Mutating a minibinder against an Entamoeba trafficking protein particle complex subunit

The target was a trafficking protein particle complex subunit from Entamoeba.

Target sequence: MKNNQIAQSSFEYLLMQIVMNRQKESETIDDSKEKIKRIGYDVGNRLTERFTDFEKPINKIDESIKYLLTIQWCKPFFDNPTLKYIESNKTYTITVLQSDFVSTISSFQIEKYNPIEIKELYLSYLIGIIHGSLNSRGFKVDIHYPNIKNNFDHSFELIITLCE

Starting binder sequence: MDFSRIRKRLEASVERSKDEDDILTDILVLLIFLMFTQDKEEQRKLLRKLKRLAEQATDDELREIFNGVARALSDAFRERE

All structures and changes in binding described here were computed, and none was measured.

Design 1. The starting binder served as the first reference, meaning the best design so far. In its helix 1, leucine 28 was mutated to tryptophan and phenylalanine 33 to tyrosine. Leu28 had lain against target Phe11, Leu15, Ile18 and Val43, and Phe33 against target Leu47 and Phe51. For this binder, the pair was predicted to hinder binding severely. No reliable binding geometry emerged. Tryptophan may have crowded its site, but the two mutations were not separated.

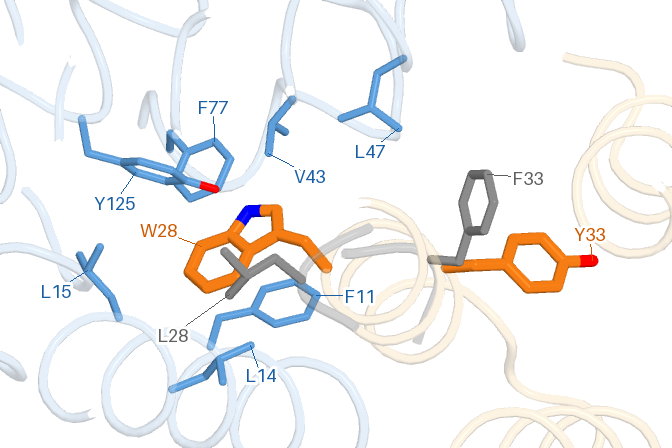
Leucine 28 to tryptophan and phenylalanine 33 to tyrosine, with old side chains gray, new ones orange, and target residues including Phe11, Val43 and Leu47 blue. Throughout, dashed lines are the polar contacts of just the one model drawn; some don't hold up in repeat predictions, and the text doesn't count them.

Design 2. Methionine 35 in binder helix 1 was mutated to glutamate. Met35 had touched target Ala7, Gln8, Phe11, Phe77 and Phe101, and its backbone had hydrogen-bonded to that of target Asn4. The variant showed a large loss of predicted affinity. It could not be placed on the target with confidence, probably because a carboxylate is costly to bury among aromatic rings.

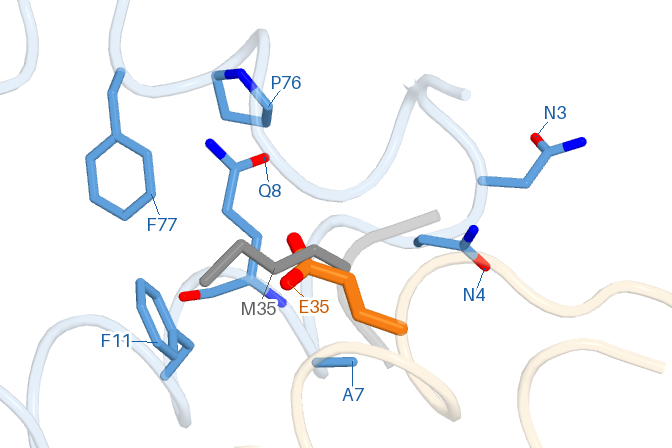
Methionine 35 to glutamate, with target Asn4, Ala7, Phe11 and Phe77.

Design 3. Isoleucine 32 in binder helix 1, which had nestled against target Phe11, Trp73 and Phe77, was mutated to leucine. With this mutation, the binder was expected to bind far worse. Its position on the target became uncertain. The two isomers differ only in branching, which suggested that this aromatic site was sensitive to side-chain shape.

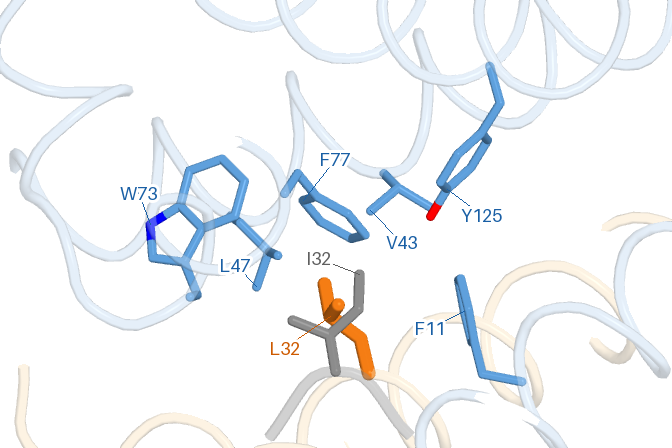
Isoleucine 32 to leucine, with target Phe11, Trp73 and Phe77.

Design 4. Leucine 24 in binder helix 1 was mutated to phenylalanine. Leu24 had rested on target Ile18 and Arg22. Following the mutation, the modelled complex was much less stable. No new contacts could be assigned reliably. A rigid ring may have been too bulky for the space that leucine occupied.

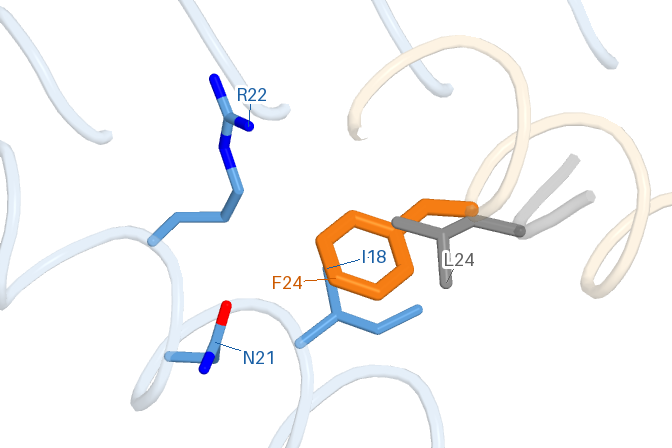
Leucine 24 to phenylalanine, with target Ile18, Asn21 and Arg22.

Design 5. Aspartate 59, in a binder loop, was mutated to asparagine. Asp59 had only grazed target Asn21. Against the reference, the computed binding outcome was a loss. Asn59 made no lasting contact, and the binder shifted on the target. Binder Phe33, Met35 and Leu62 lost packing contacts, Ile27 and Phe36 gained others, and binder Arg9 came close to target Arg46. Repulsion between these arginines may have contributed, although the cause of the shift was unclear.

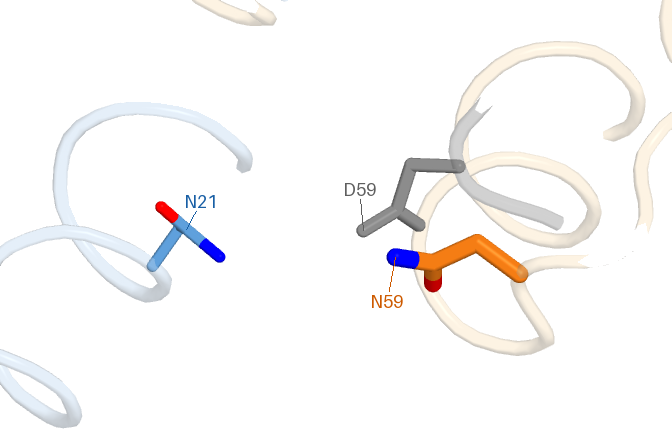
Aspartate 59 to asparagine, with target Asn21.

Design 6. In binder helix 1, aspartate 22 was mutated to asparagine and leucine 34 to arginine. Asp22 had formed a salt bridge with target Arg46, while Leu34 had brushed target Asn4 and Ala7. Once both mutations were introduced, the design was predicted to be a much weaker binder. The complex had no dependable arrangement. Neutral asparagine cannot preserve a salt bridge, but the added arginine could also have been responsible.

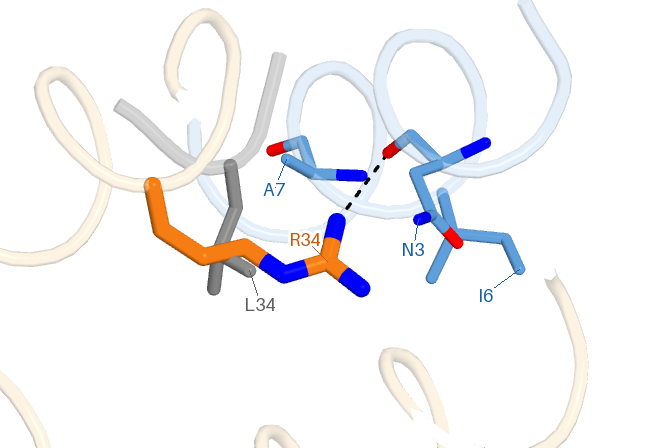
Leucine 34 to arginine, with target Asn3, Ile6 and Ala7.

Design 7. Methionine 1, at the binder's N-terminus and without any persistent target contact, was mutated to tryptophan. For this binder, the mutation hindered predicted binding. The binding geometry became uncertain, a result that the contacts did not explain.

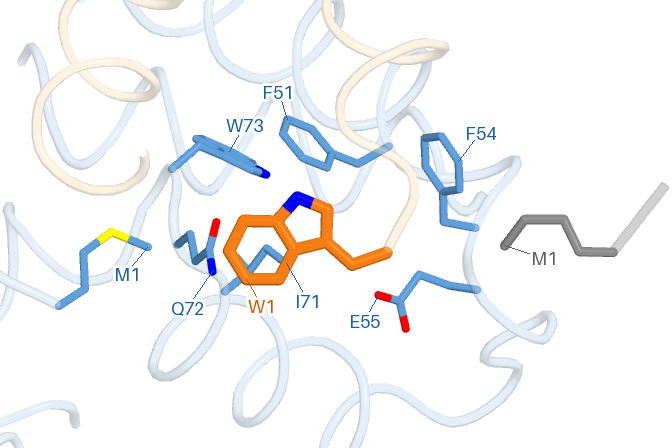
Methionine 1 to tryptophan, overlaid on the reference pose, with target Phe51, Phe54 and Trp73.

Design 8. Methionine 1 at the binder's N-terminus was mutated to proline, and phenylalanine 36 in helix 1 to leucine. Met1 had lacked a steady partner, whereas Phe36 had leaned on target Gln72 and Trp73. Predicted affinity fell sharply in this variant. No trustworthy placement was found. Removal of the ring beside target Trp73 was a plausible cause, though the proline's share was unknown.

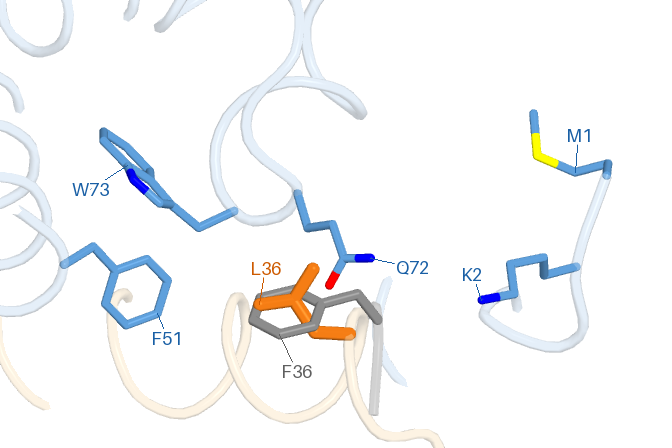
Phenylalanine 36 to leucine, with target Phe51, Gln72 and Trp73.

Design 9. Methionine 35 in binder helix 1 was mutated to leucine. Met35 had sat among target Ala7, Gln8, Phe11, Phe77 and Phe101, with a backbone hydrogen bond to target Asn4. With leucine, the binder was expected to bind about equally well, and the reference was unchanged. Leu35 gave up the hydrogen bond and the Phe11 contact but kept the rest. Another hydrophobic residue of similar size was apparently sufficient.

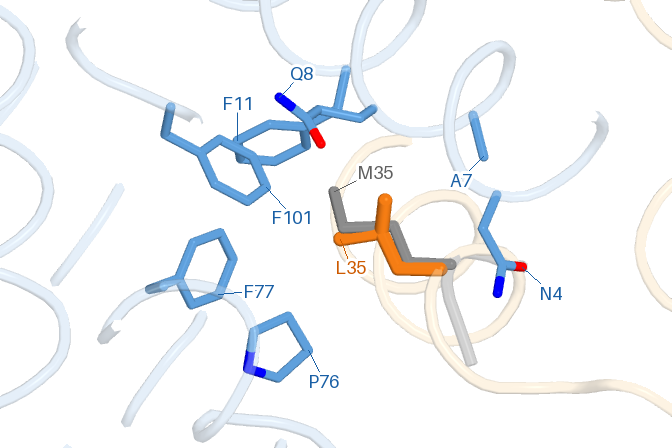
Methionine 35 to leucine, with target Ala7, Gln8, Phe77 and Phe101.

Design 10. Leucine 73 in binder helix 3, which had contacted target Ile6, Ala7 and Ser10, was mutated to phenylalanine. Following this change, the complex was predicted to be less stable. Phe73 kept the same partners. Elsewhere, binder Phe36 reached target Pro76, and binder Glu61 lost its hydrogen bond to target Asn21. The larger ring may have nudged helix 3 without finding anything new to cover.

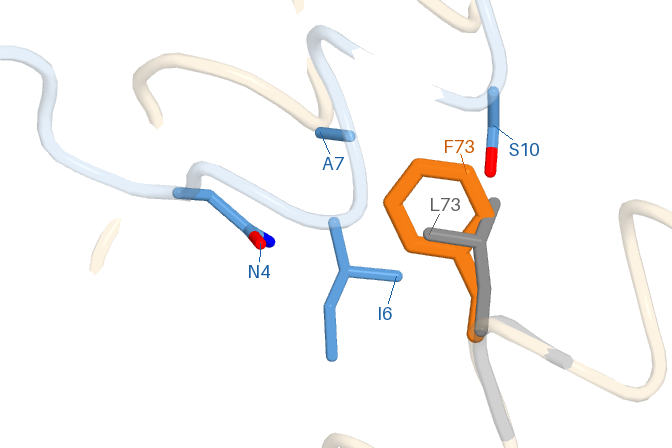
Leucine 73 to phenylalanine, with target Ile6, Ala7 and Ser10.

Design 11. Leucine 62 in binder helix 3 was mutated to methionine. Leu62 had lain against target Ile18 and Asn21. Compared with the reference, the predicted outcome was a wash, and the mutation was not kept. Met62 only skimmed those residues, while binder Leu28 and Leu31 lost contact with target Ile18 and Leu14, respectively. Close packing at position 62 seemed to matter little.

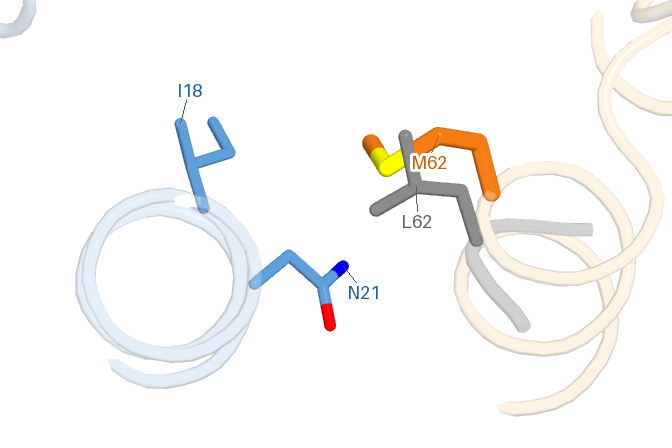
Leucine 62 to methionine, with target Ile18 and Asn21.

Design 12. Phenylalanine 33 in binder helix 1, which had touched target Leu47 and Phe51, was mutated to methionine. Once methionine was introduced, the design was predicted to be a tighter binder, and it became the reference. Met33 retained the Phe51 contact, and binder Phe36 now reached that ring too, although binder Leu62 left target Ile18. The slimmer, flexible side chain may have made room for Phe36 to settle.

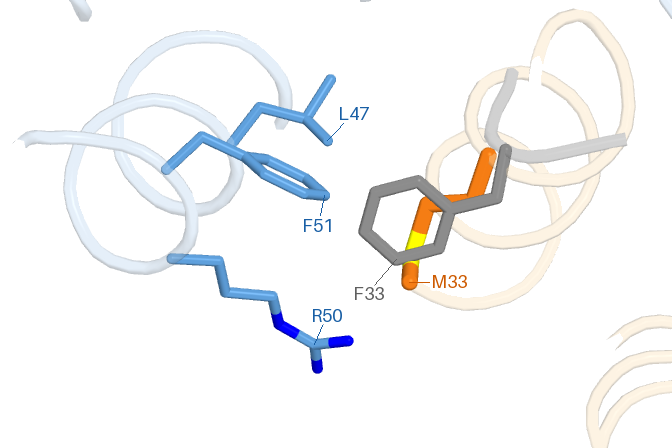
Phenylalanine 33 to methionine, with target Leu47, Arg50 and Phe51.

Design 13. In binder helix 1, isoleucine 32 was mutated to valine and leucine 34 to glutamate. Ile32 had fitted against target Phe11, Leu47, Trp73 and Phe77, and Leu34 had lightly touched target Asn4 and Ala7. For this binder, the combination greatly hindered modelled binding. No well-defined complex resulted. Valine may have underfilled the aromatic site, but its effect could not be distinguished from that of the new charge.

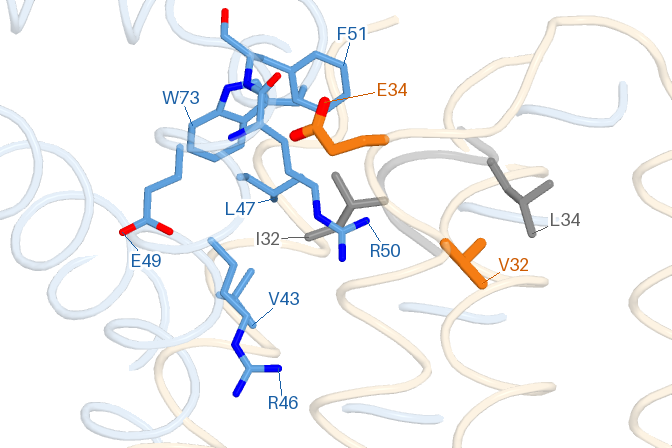
Isoleucine 32 to valine and leucine 34 to glutamate, overlaid on the reference pose, with target Leu47, Arg50, Phe51 and Trp73.

Design 14. Phenylalanine 66 in binder helix 3, which had covered target Leu14, was mutated to arginine. The variant showed a loss of predicted affinity. Arg66 scarcely reached Leu14, binder Leu31 also lost contact with it, and a salt bridge between binder Glu61 and target Lys24 disappeared. A charged side chain was probably a poor cover for this hydrophobic spot.

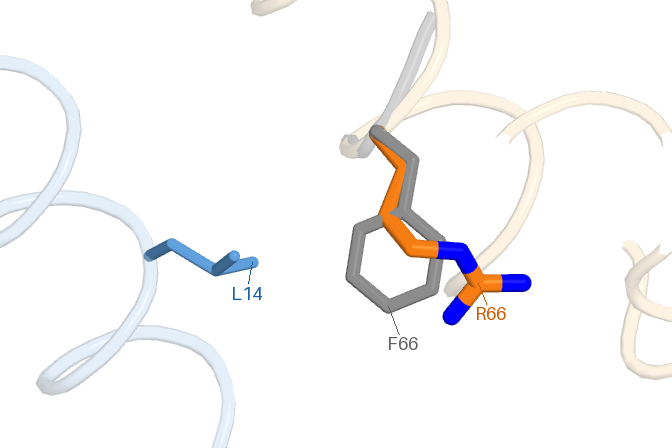
Phenylalanine 66 to arginine, with target Leu14.

Design 15. Phenylalanine 36 in binder helix 1 was mutated to asparagine. Phe36 had contacted target Phe51, Gln72 and Trp73. With this mutation, the binder was expected to bind much worse. Asn36 stayed against Gln72 and Trp73 but no longer reached Phe51. Binder Asp22 and Thr25 also lost their hold on target Arg46, as did binder Met35 on target Phe11. A small polar amide apparently could not replace a broad ring among aromatic neighbors.

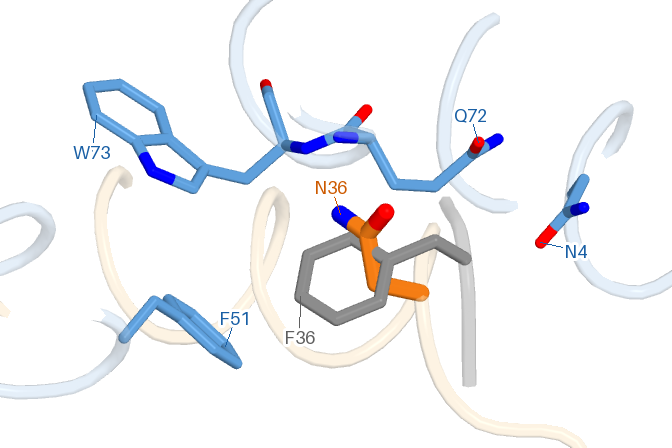
Phenylalanine 36 to asparagine, with target Phe51, Gln72 and Trp73.

Design 16. Leucine 28 in binder helix 1 was mutated to glutamine. Leu28 had been surrounded by target Phe11, Leu14, Ile18 and Val43. Following the mutation, the modelled complex was more stable, and this design, still carrying Met33, became the reference. Gln28 remained against Ile18 and Val43 and formed a hydrogen bond with target Tyr125, while binder Val29 lost contact with Val43. The tyrosine hydroxyl likely offered a polar partner in an otherwise hydrophobic site, offsetting the cost of placing an amide there.

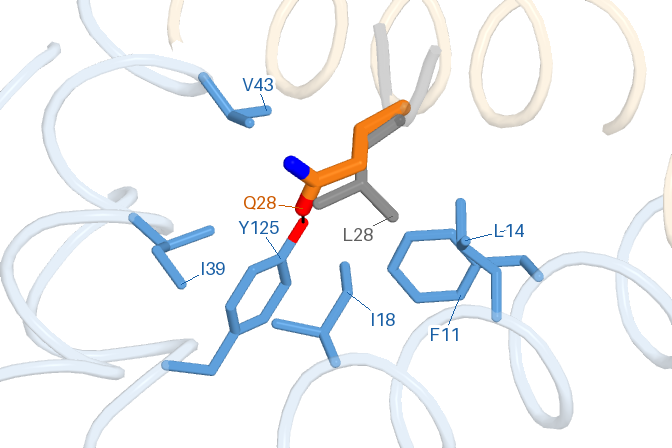
Leucine 28 to glutamine, with target Ile18, Val43 and Tyr125.

Design 17. Aspartate 26 in binder helix 1 was mutated to glutamate, and valine 69 in helix 3 to isoleucine. Asp26 had formed a salt bridge with target Arg46, and Val69 had just reached target Ser10. Against the reference, the computed binding outcome was a gain, and both mutations were carried into a new reference. Glu26 paired with target Arg46 and Arg50, and Ile69 sat more closely against Ser10. Binder Val29 regained target Val43, while binder Leu24 lost target Ile39. Extra reach plausibly helped at either position, but neither mutation was tested alone.

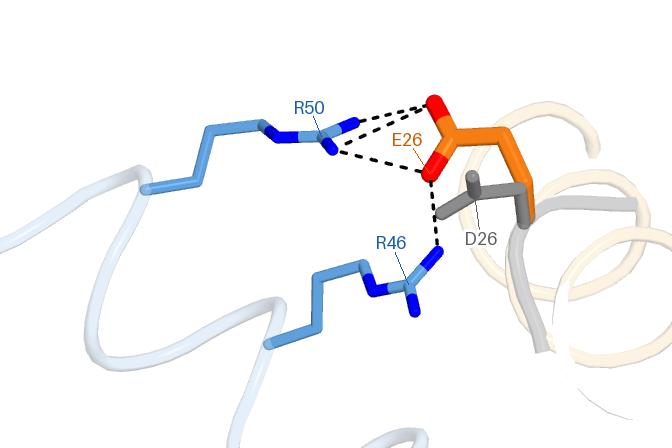
Aspartate 26 to glutamate, with target Arg46 and Arg50.

Design 18. Isoleucine 32 in binder helix 1, which had contacted target Phe11, Leu47, Trp73 and Phe77, was mutated to serine. Once serine was introduced, the design was predicted to be a weaker binder. Ser32 kept Phe11 and Leu47 but fell short of Trp73 and Phe77. Binder Ile27 and Gln28 picked up target Leu14, binder Val29 reached target Arg50, and binder Met35 left target Pro76. As with the other replacements at position 32, a poorer fit to the aromatic site was a likely factor.

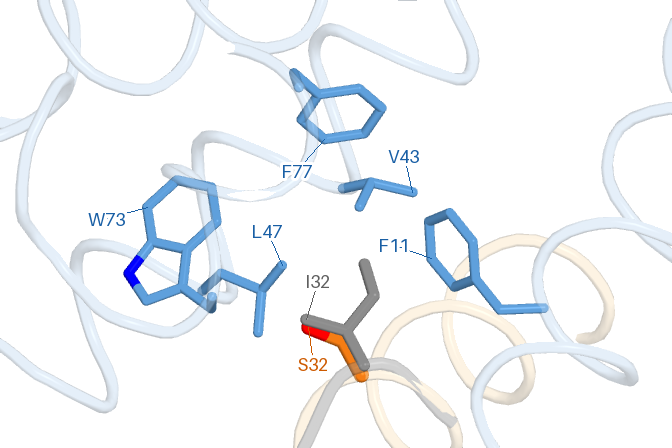
Isoleucine 32 to serine, with target Phe11, Leu47, Trp73 and Phe77.

Design 17 was the best overall and was predicted to bind far better than the starting binder. It carried aspartate 26 to glutamate, leucine 28 to glutamine, phenylalanine 33 to methionine and valine 69 to isoleucine.

Final binder sequence: MDFSRIRKRLEASVERSKDEDDILTEIQVLLIMLMFTQDKEEQRKLLRKLKRLAEQATDDELREIFNGIARALSDAFRERE

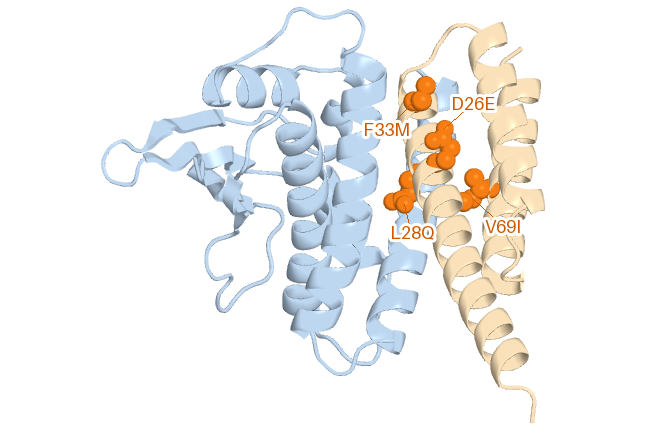
The whole final complex, with the target pale blue, the binder pale orange and the side chains that differ from the start as orange spheres.

For this target, the predictions favored a closely fitted hydrophobic face on binder helix 1. Position 32 was best as isoleucine, against target Phe11, Leu47, Trp73 and Phe77, and position 36 as phenylalanine, beside target Phe51 and Trp73. Position 35 accepted methionine or leucine, and position 33 did better with methionine than phenylalanine. At position 28 they favored glutamine, which could both pack and hydrogen-bond to target Tyr125.

The favored design also set acidic side chains at binder positions 22 and 26 against target Arg46, with the longer Glu26 reaching target Arg50 as well. Binder helix 3 added hydrophobic support, with Phe66 on target Leu14, Ile69 on target Ser10, and Leu73 on target Ile6 and Ala7. The evidence for Glu26 and Ile69 applied only to the pair.

The predictions disfavored glutamate at binder position 35, arginine at 66, small polar residues at 32 or 36, and phenylalanine in place of leucine at 24 or 73. Even leucine at 32 was costly, so chemical similarity alone was an unreliable guide to fit.